# Replacements in a minibinder against an ester cyclase

The target was an ester cyclase from unclassified Chloroflexota, and the sequence shown may represent one domain of it.

Target sequence: MMPKTNPFKSSSSSETARANHKLWLEHALAENRRELERLVATLHDDCVYEVVPSGLVFTGKDEVRNFYRGLWEGIPDVKLDLLNRIDADDCIVEQSEVYGTMSGALFGFPPSGKPVRFKVVIFFPVRDGKFVGERVYFDAAEIARQVPGAAGQLRLAR

Starting binder sequence: GDEEREEIIEKLLEEAEELKEKGEKEIKEIFERRLRKLRKNSSEDNSDEEDDLLYEYEEAMLLFQQGMHRVIWRLEQAAKRLRR

The two are predicted to dock like this:
């Protein structure tokens, strides 16, 4: 005879995941609106951003502000299109498509004026109701096919 | 030809912008109506419910705008190729 319910199944994880979802939404809205101070307020002071394919690391809120300034200088018309989001108790995982015009340099790619569109996966670890940072994954070859000339420079994290 | 294709794309861009404006207005009106109903109950317990309603509205608006931006972007790229 199989028990109908598992008494150790936790219902409290859904409330934490809902809170993390609201945190992510606050972060995403601030980013979309380019409200930089509202955006970094979602992060811990000791936050870390990592752009994994480029090996770039940004530590603390000041360096993270520079990350966003660089993003908006590189792709001034940047938009993200949410494809999927996984809400866990200690992490949000976002799958999005990034698109815009690469008018400036970004992630080791030179300015070209060419349209670019690429998928990203972003891990947002959560601690005490704030993001510890972002780990950003994408296929650098996908970008290189659209913005030729700098694919070899993506290995230059050091 | 290219003139006819460009005319179609321009008309589609106009229609997409109109649809975006109408949809944004409708989403906002739904939110405002629900907020007014919620505020007629002046209990302090409504602050959490107001926050939930605000996030629900903002997420709906975000997703709607992302869809419309994607359509407009693709139409703009097509028009750009014809004007080259």
């Amino acid at each position: 005879m199989m028990p109908k319910t598992n008494p150790f199944k936790s219902s409290s994880s859904s409330e934490t995941a809902r809170a993390n979802h609201k945190l992510w939404l606050e972060h995403a809205l601030a980013e979309n609106r380019r409200e930089l101070e509202r955006l970094v307020a979602t992060l811990h002071d000791d936050c870390v951003y990592e752009v994994v394919p480029s090996g770039l690391v940004f530590t603390g809120k000041d360096e993270v502000r520079n990350f966003y300034r660089g993003l908006w200088e590189g792709i001034p018309d940047v938009k993200l299109d949410l494809l999927n989001r996984i809400d866990a108790d200690d992490c949000i995982v976002e799958q999005s498509e990034v698109y815009g015009t690469m008018s400036g340099a970004l992630f080791g790619f030179p300015p070209s004026g060419k349209p670019v569109r690429f998928k990203v996966v972003i891990f947002f670890p959560v601690r005490d109701g704030k993001f510890v940072g972002e780990r950003v994954y994408f296929d650098a070859a996908e970008i290189a096919r659209q913005v030729p000339g700098a694919a070899g420079q993506l290995r230059l994290a050091r | 030809g290219d003139e006819e294709r460009e005319e179609i794309i321009e008309k589609l861009l106009e229609e997409a912008e109109e649809l975006k404006e109408k949809g944004e207005k409708e989403i906002k009106e739904i939110f405002e109506r629900r907020l007014r109903k919620l505020r007629k109950n002046s209990s302090e317990d409504n602050s959490d419910e107001e926050d939930d309603l605000l996030y629900e509205y903002e997420e709906a608006m975000l997703l709607f705008q992302q869809g419309m931006h994607r359509v407009i972007w693709r139409l703009e790229q097509a028009a750009k190729r014809l004007r080259r």

Nothing was assayed: all structures and all effects on binding are model predictions.

## Round 1. E58->L

The model predicted improved binding for E58->L. On the binder's second helix, E58 had packed against target L29, whereas leucine reached both L25 and L29, probably a better match for these nonpolar side chains than a carboxylate. The pose also shifted. Binder L54 met target K22 and binder Y55 moved from target L25 to R18, while binder D52 lost its salt bridge to K22. This variant became the running best.

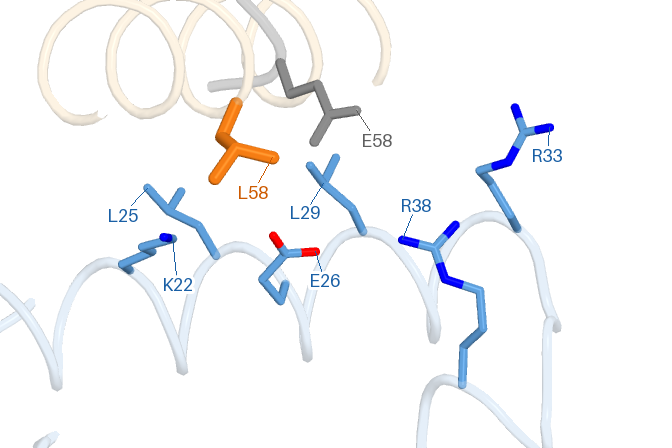
Binder E58->L near target K22, L25, E26, L29 and R33, with the old side chain in gray, the new one in orange and target residues in blue. The close-ups each come from a single predicted structure, whose polar contacts are dashed; the discussion ignores those that don't recur across predictions.

## Round 2. D51->A, L58->M and Q66->R

The predicted outcome of D51->A, L58->M and Q66->R was a large loss of binding. In the running best, binder D51 formed a salt bridge with target K22, L58 lay against target L25 and L29, and Q66 hydrogen-bonded to the backbone of target L82. The variant could not be placed reliably, and the loss could not be assigned to any one replacement.

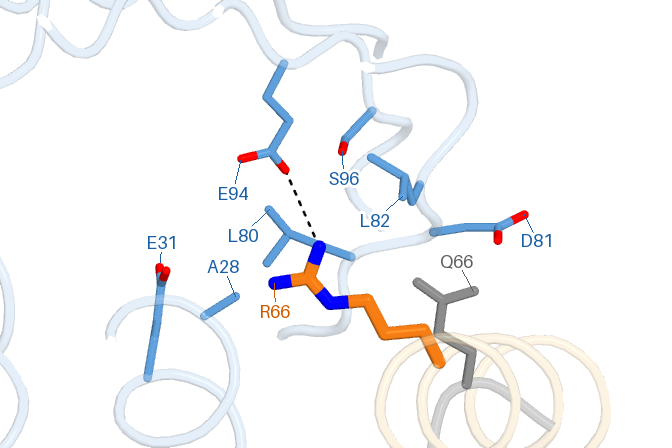
Binder Q66->R with target A28, E31, L80, D81 and L82.

## Round 3. R70->F

For R70->F, the computed binding verdict was strongly unfavorable. Binder R70 had formed a salt bridge with target D81, which an uncharged aromatic ring cannot do. Removal of that pairing was a plausible cause, although the model gave no dependable pose in which to examine it.

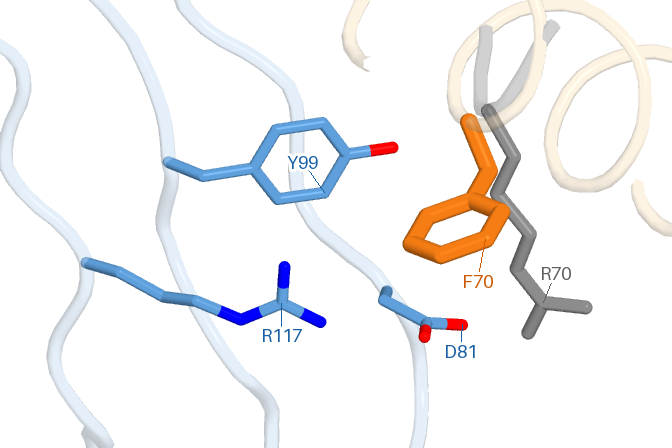
Binder R70->F with target D81, Y99 and R117.

## Round 4. L54->E, R70->K and Q77->L

Model output for L54->E, R70->K and Q77->L indicated improved binding. Binder E54 kept the packing against target K22 and added a salt bridge to it, despite lying near the similarly charged target E26. Binder K70 preserved the salt bridge to target D81, and L77 packed against target P115, which glutamine had only grazed. The individual contributions were not resolved, and all three replacements entered the running best.

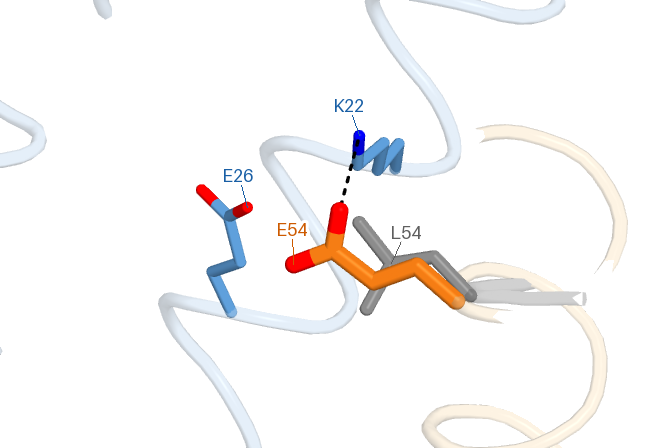
Binder L54->E with target K22 and E26.

## Round 5. D51->L

The expected outcome of D51->L was a loss of binding. Binder position 51 exchanged its salt bridge to target K22 for nonpolar packing on the same residue. Binder E59 also lost its contacts with target H21 and L25, while binder L62, L63 and Q66 met target F8. In this sequence context, the new packing apparently did not make up for the lost interactions, and D51 was retained.

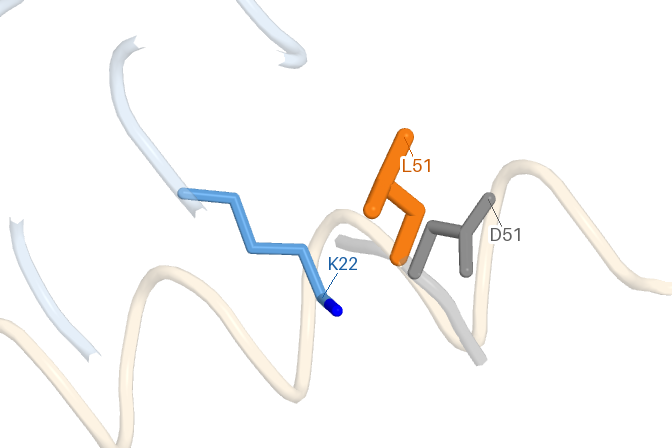
Binder D51->L with target K22.

## Round 6. L62->K and E76->Q

The modelled verdict on L62->K with E76->Q was strongly unfavorable for binding. Binder L62 had rested on target W24, L25 and L29, and E76 had formed a salt bridge with target K79, close to the acidic D77. No reliable pose emerged. A charge introduced at the hydrophobic patch, the removal of the acid facing K79, or both could have been responsible.

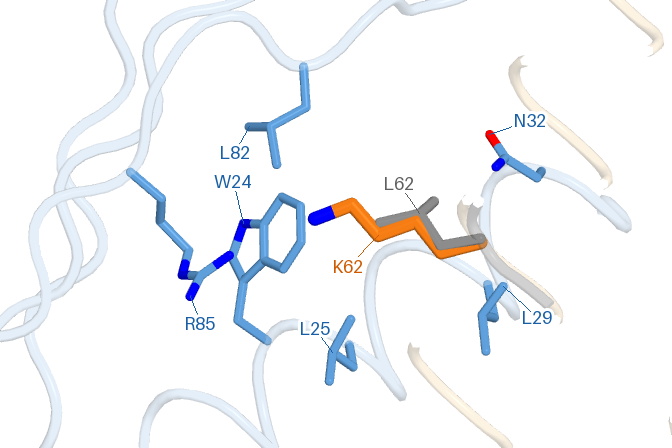
Binder L62->K, with the variant superposed on the earlier design's pose, near target W24, L25, L29 and N32.

## Round 7. Q65->E

The model predicted essentially unaltered binding for Q65->E. Glutamate kept the binder's hydrogen bond to target N32 and added a salt bridge to target R33. Elsewhere, binder L58 lost contact with target L29 and binder E59 lost its hydrogen bond to target H21, which may have offset the new ion pair. The running best was unchanged.

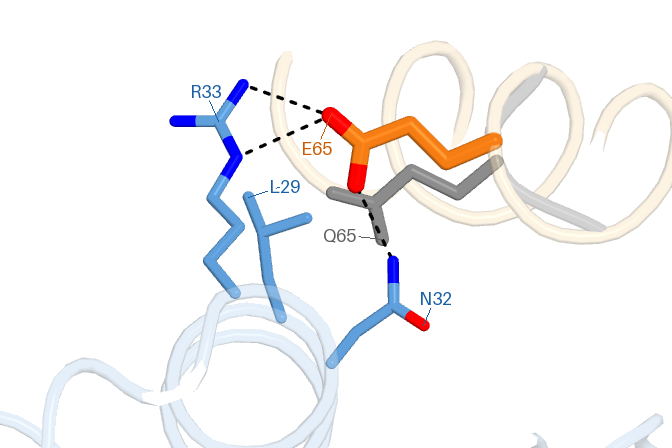
Binder Q65->E with target L29, N32 and R33.

## Round 8. L58->R, E76->K and K80->F

The computed outcome of L58->R, E76->K and K80->F was a severe loss of binding, with no trustworthy pose. Each replacement had a possible cost. Arginine put a charge where binder L58 had packed on target K22, L25 and L29. Lysine reversed the charge that had paired with target K79, and phenylalanine could not reproduce the hydrogen bond from binder K80 to target T101.

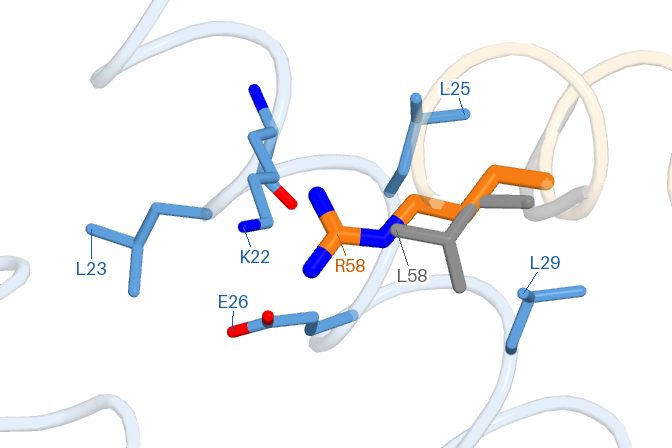
Binder L58->R, overlaid on the earlier design's pose, with target K22, L23, L25, E26 and L29.

## Round 9. D48->K

For D48->K, the predicted binding verdict was strongly unfavorable. Binder D48, on the second helix, had made no persistent contact with the target, and the variant had no reliable pose, so the contacts did not explain the result. An effect of the charge reversal over a longer distance remained possible.

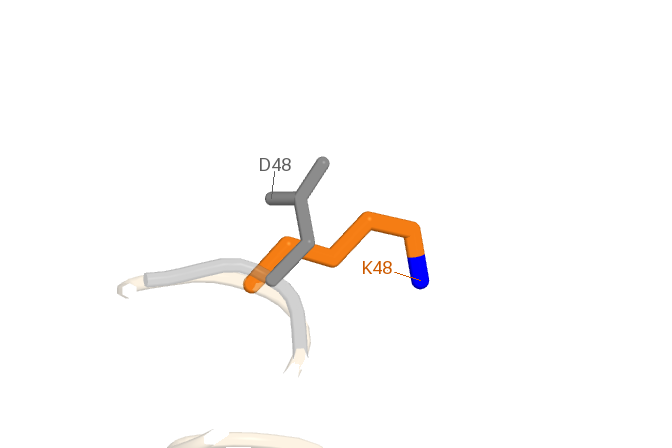
Binder D48->K, overlaid on the earlier design's pose, with no target residue near enough to be drawn.

## Round 10. L58->E, E59->V and L62->I

Model output for L58->E, E59->V and L62->I indicated greatly impaired binding. All three binder positions had touched target L25, and the variant could not be positioned with confidence. It restored an acid at 58, removed the group at 59 that hydrogen-bonded to target H21, and changed the shape of the side chain facing target W24. Valine and isoleucine are also less favorable in helices than the residues they replaced, but these effects could not be separated.

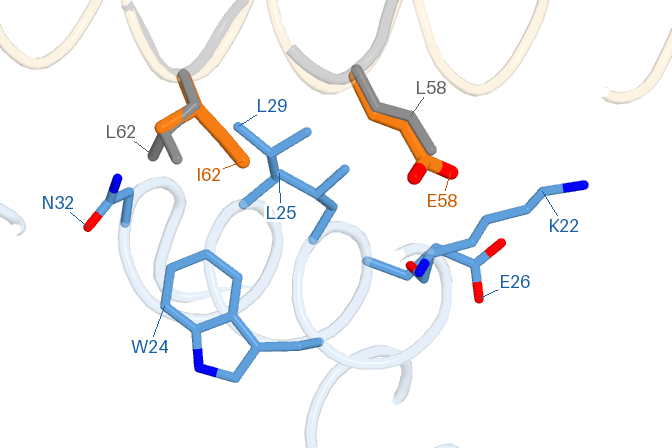
Binder L58->E and L62->I, superposed on the earlier design's pose, with target K22, W24, L25, E26, L29 and N32.

## Round 11. L58->Y

The predicted outcome of L58->Y was a large loss of binding. Tyrosine still packed against target L25 and L29, though no longer against K22, and this modest change in contacts did not account for the size of the effect. The bulky, flat ring and its hydroxyl may have fitted the site less well than leucine, which stayed in the running best.

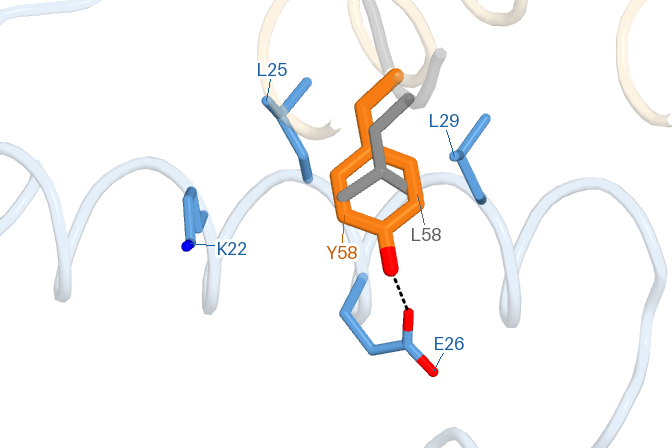
Binder L58->Y with target K22, L25, E26 and L29.

## Round 12. D51->L and Y55->I

The computed binding verdict on D51->L with Y55->I was favorable. Binder L51 gave up the salt bridge to target K22 and packed against both R18 and K22. Binder I55 stayed against target R18 and H21 but lacked the tyrosine's hydrogen bond to H21 and its contact with L25. Binder D48 gained a salt bridge and a backbone hydrogen bond with target R18, while approaching the acidic E15.

Because D51->L alone had been unfavorable on the same background, the gain pointed to Y55->I or to the combination. The smaller isoleucine may have let this end of the helix settle against target R18. Both replacements were carried into the running best.

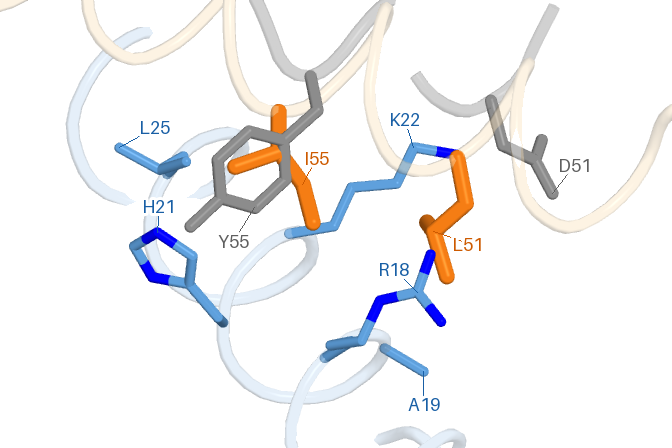
Binder Y55->I and D51->L with target R18, A19, H21, K22 and L25.

## Round 13. E44->G, Q65->E and H69->D

The model predicted little change in binding for E44->G, Q65->E and H69->D. Binder position 44, in a loop, had no stable target contact in either form. Binder E65 again paired with target R33, and D69 hydrogen-bonded to target N32 and formed a salt bridge with K79. However, binder I72, W73 and E76 lost interactions with K79, suggesting an exchange of partners without net benefit. None of the replacements was kept.

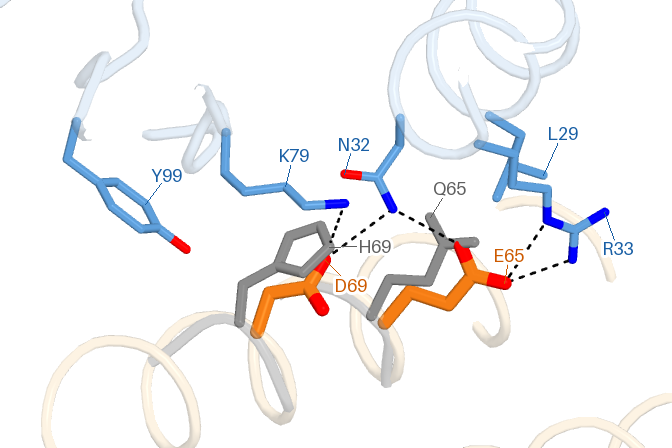
Binder H69->D and Q65->E with target L29, N32, R33, K79 and Y99.

## Round 14. K70->F

The expected outcome of K70->F was a loss of binding. The binder's salt bridge to target D81 disappeared, and F70 made a backbone hydrogen bond to target Y99 instead. Together with round 3, this suggested that a positive charge suited the position better than an aromatic ring, although the penalty was smaller here.

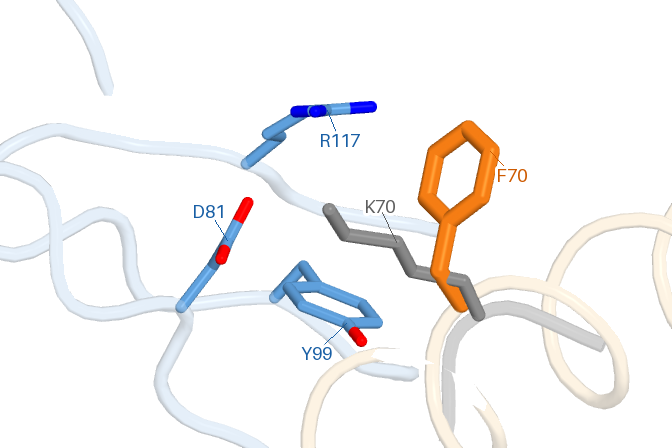
Binder K70->F with target D81, Y99 and R117.

## Round 15. E49->L, Q65->E and K70->F

For E49->L, Q65->E and K70->F, the modelled binding verdict was unfavorable. Binder position 49 made no lasting target contact before or after, and E65 added its salt bridge to target R33. Binder F70 now packed on target Y99, but the pairing with D81 was again absent. Given round 14, K70->F was the likeliest cause, and its companions did not compensate.

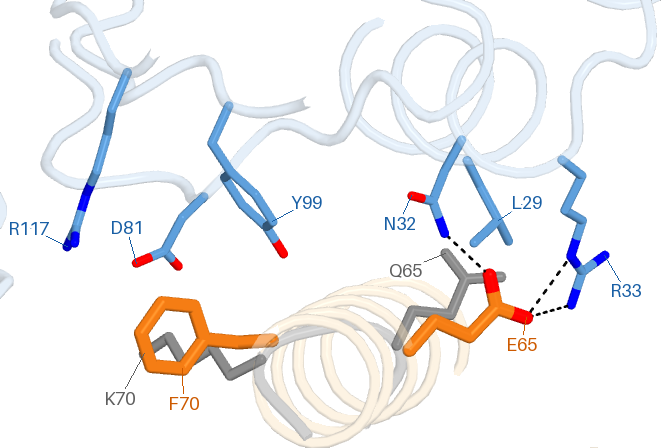
Binder Q65->E and K70->F with target L29, N32, R33, D81, Y99 and R117.

## Round 16. L51->T, Q65->E and L77->T

Model output for L51->T, Q65->E and L77->T indicated severely impaired binding, without a dependable pose. Binder L51 had packed on target R18 and K22, and L77 on target P115. Since Q65->E had been neutral in round 7, one or both threonines were the more probable cause. Threonine is shorter and more polar than leucine and is less well suited to a helix.

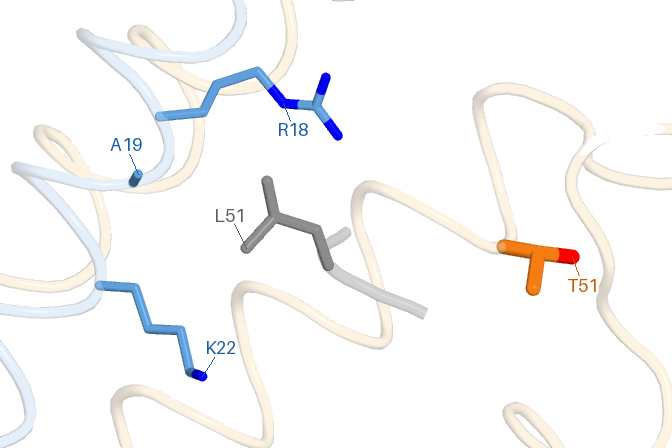
Binder L51->T, overlaid on the earlier design's pose, with target R18, A19 and K22.

## Round 17. M61->L

The computed outcome of M61->L was no real change in binding. Both side chains packed against target L29, suggesting that either nonpolar residue could serve at this binder position. Methionine remained in the running best.

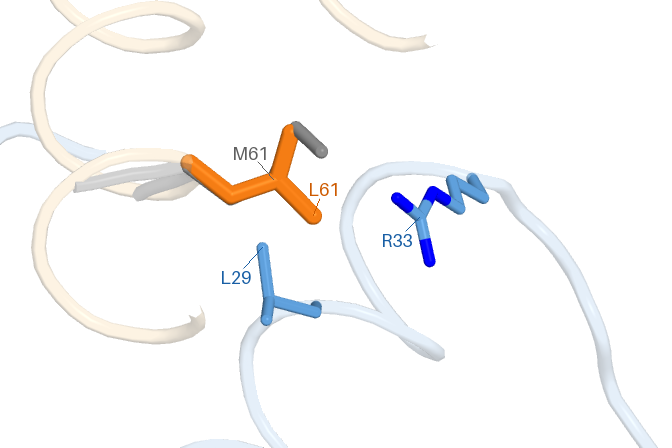
Binder M61->L with target L29 and R33.

## Round 18. L35->F

The predicted binding verdict on L35->F was neutral. This position lay on the binder's first helix and had no consistent target contact with either side chain. Some packing changed elsewhere, with binder L62 moving from target W24 to L25 and A28, but the replacement brought no advantage and was not adopted.

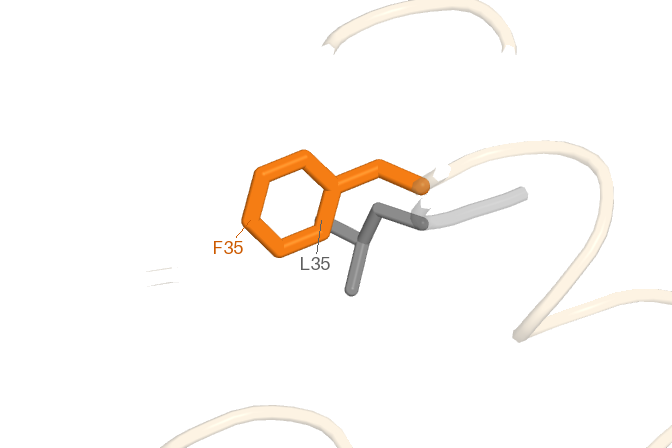
Binder L35->F, with no target residue close enough to be shown.

## The best design and the target's preferences

The best design overall came from round 12 and carried D51->L, L54->E, Y55->I, E58->L, R70->K and Q77->L, all on the second helix. It had a confidently modelled interface and was predicted to bind far better than the starting design.

Final binder sequence: GDEEREEIIEKLLEEAEELKEKGEKEIKEIFERRLRKLRKNSSEDNSDEELDLEIEYLEAMLLFQQGMHKVIWRLELAAKRLRR

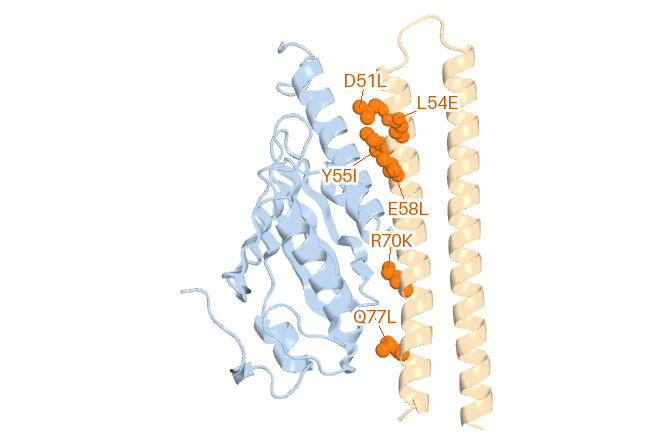
The whole final complex, with the target in pale blue, the binder in pale orange and side chains that differ from the start as orange spheres.

The predictions favored a long binder helix with a nonpolar center facing target W24, L25 and L29. Leucines at binder positions 58 and 62 covered this patch, supported by methionine or leucine at 61, with E59 hydrogen-bonding to target H21. Toward one end, they favored binder L51 and I55 in combination, packed against target R18, H21 and K22. Acidic residues surrounded this pair, with binder D48 and D52 paired to target R18 and binder E54 to target K22.

Toward the other end, the predictions favored lysine or arginine at binder position 70, opposite target D81. The best design also used binder Q66 to hydrogen-bond to the backbone of target L82, W73 to pack across target K79, Y99, G100 and P115, and L77 to cover P115. Binder E76 paired with target K79, and binder K80 hydrogen-bonded to target T101, although none of these last five positions was varied alone.

The clearest choices to avoid, on the computed evidence, were tyrosine or glutamate at binder position 58, phenylalanine at 70, lysine at 48, and leucine at 51 while Y55 remained. Lysine at 62 and threonine at 51 or 77 were suspect but appeared only in combinations. Extra salt bridges from binder positions 65 and 69 brought no predicted gain.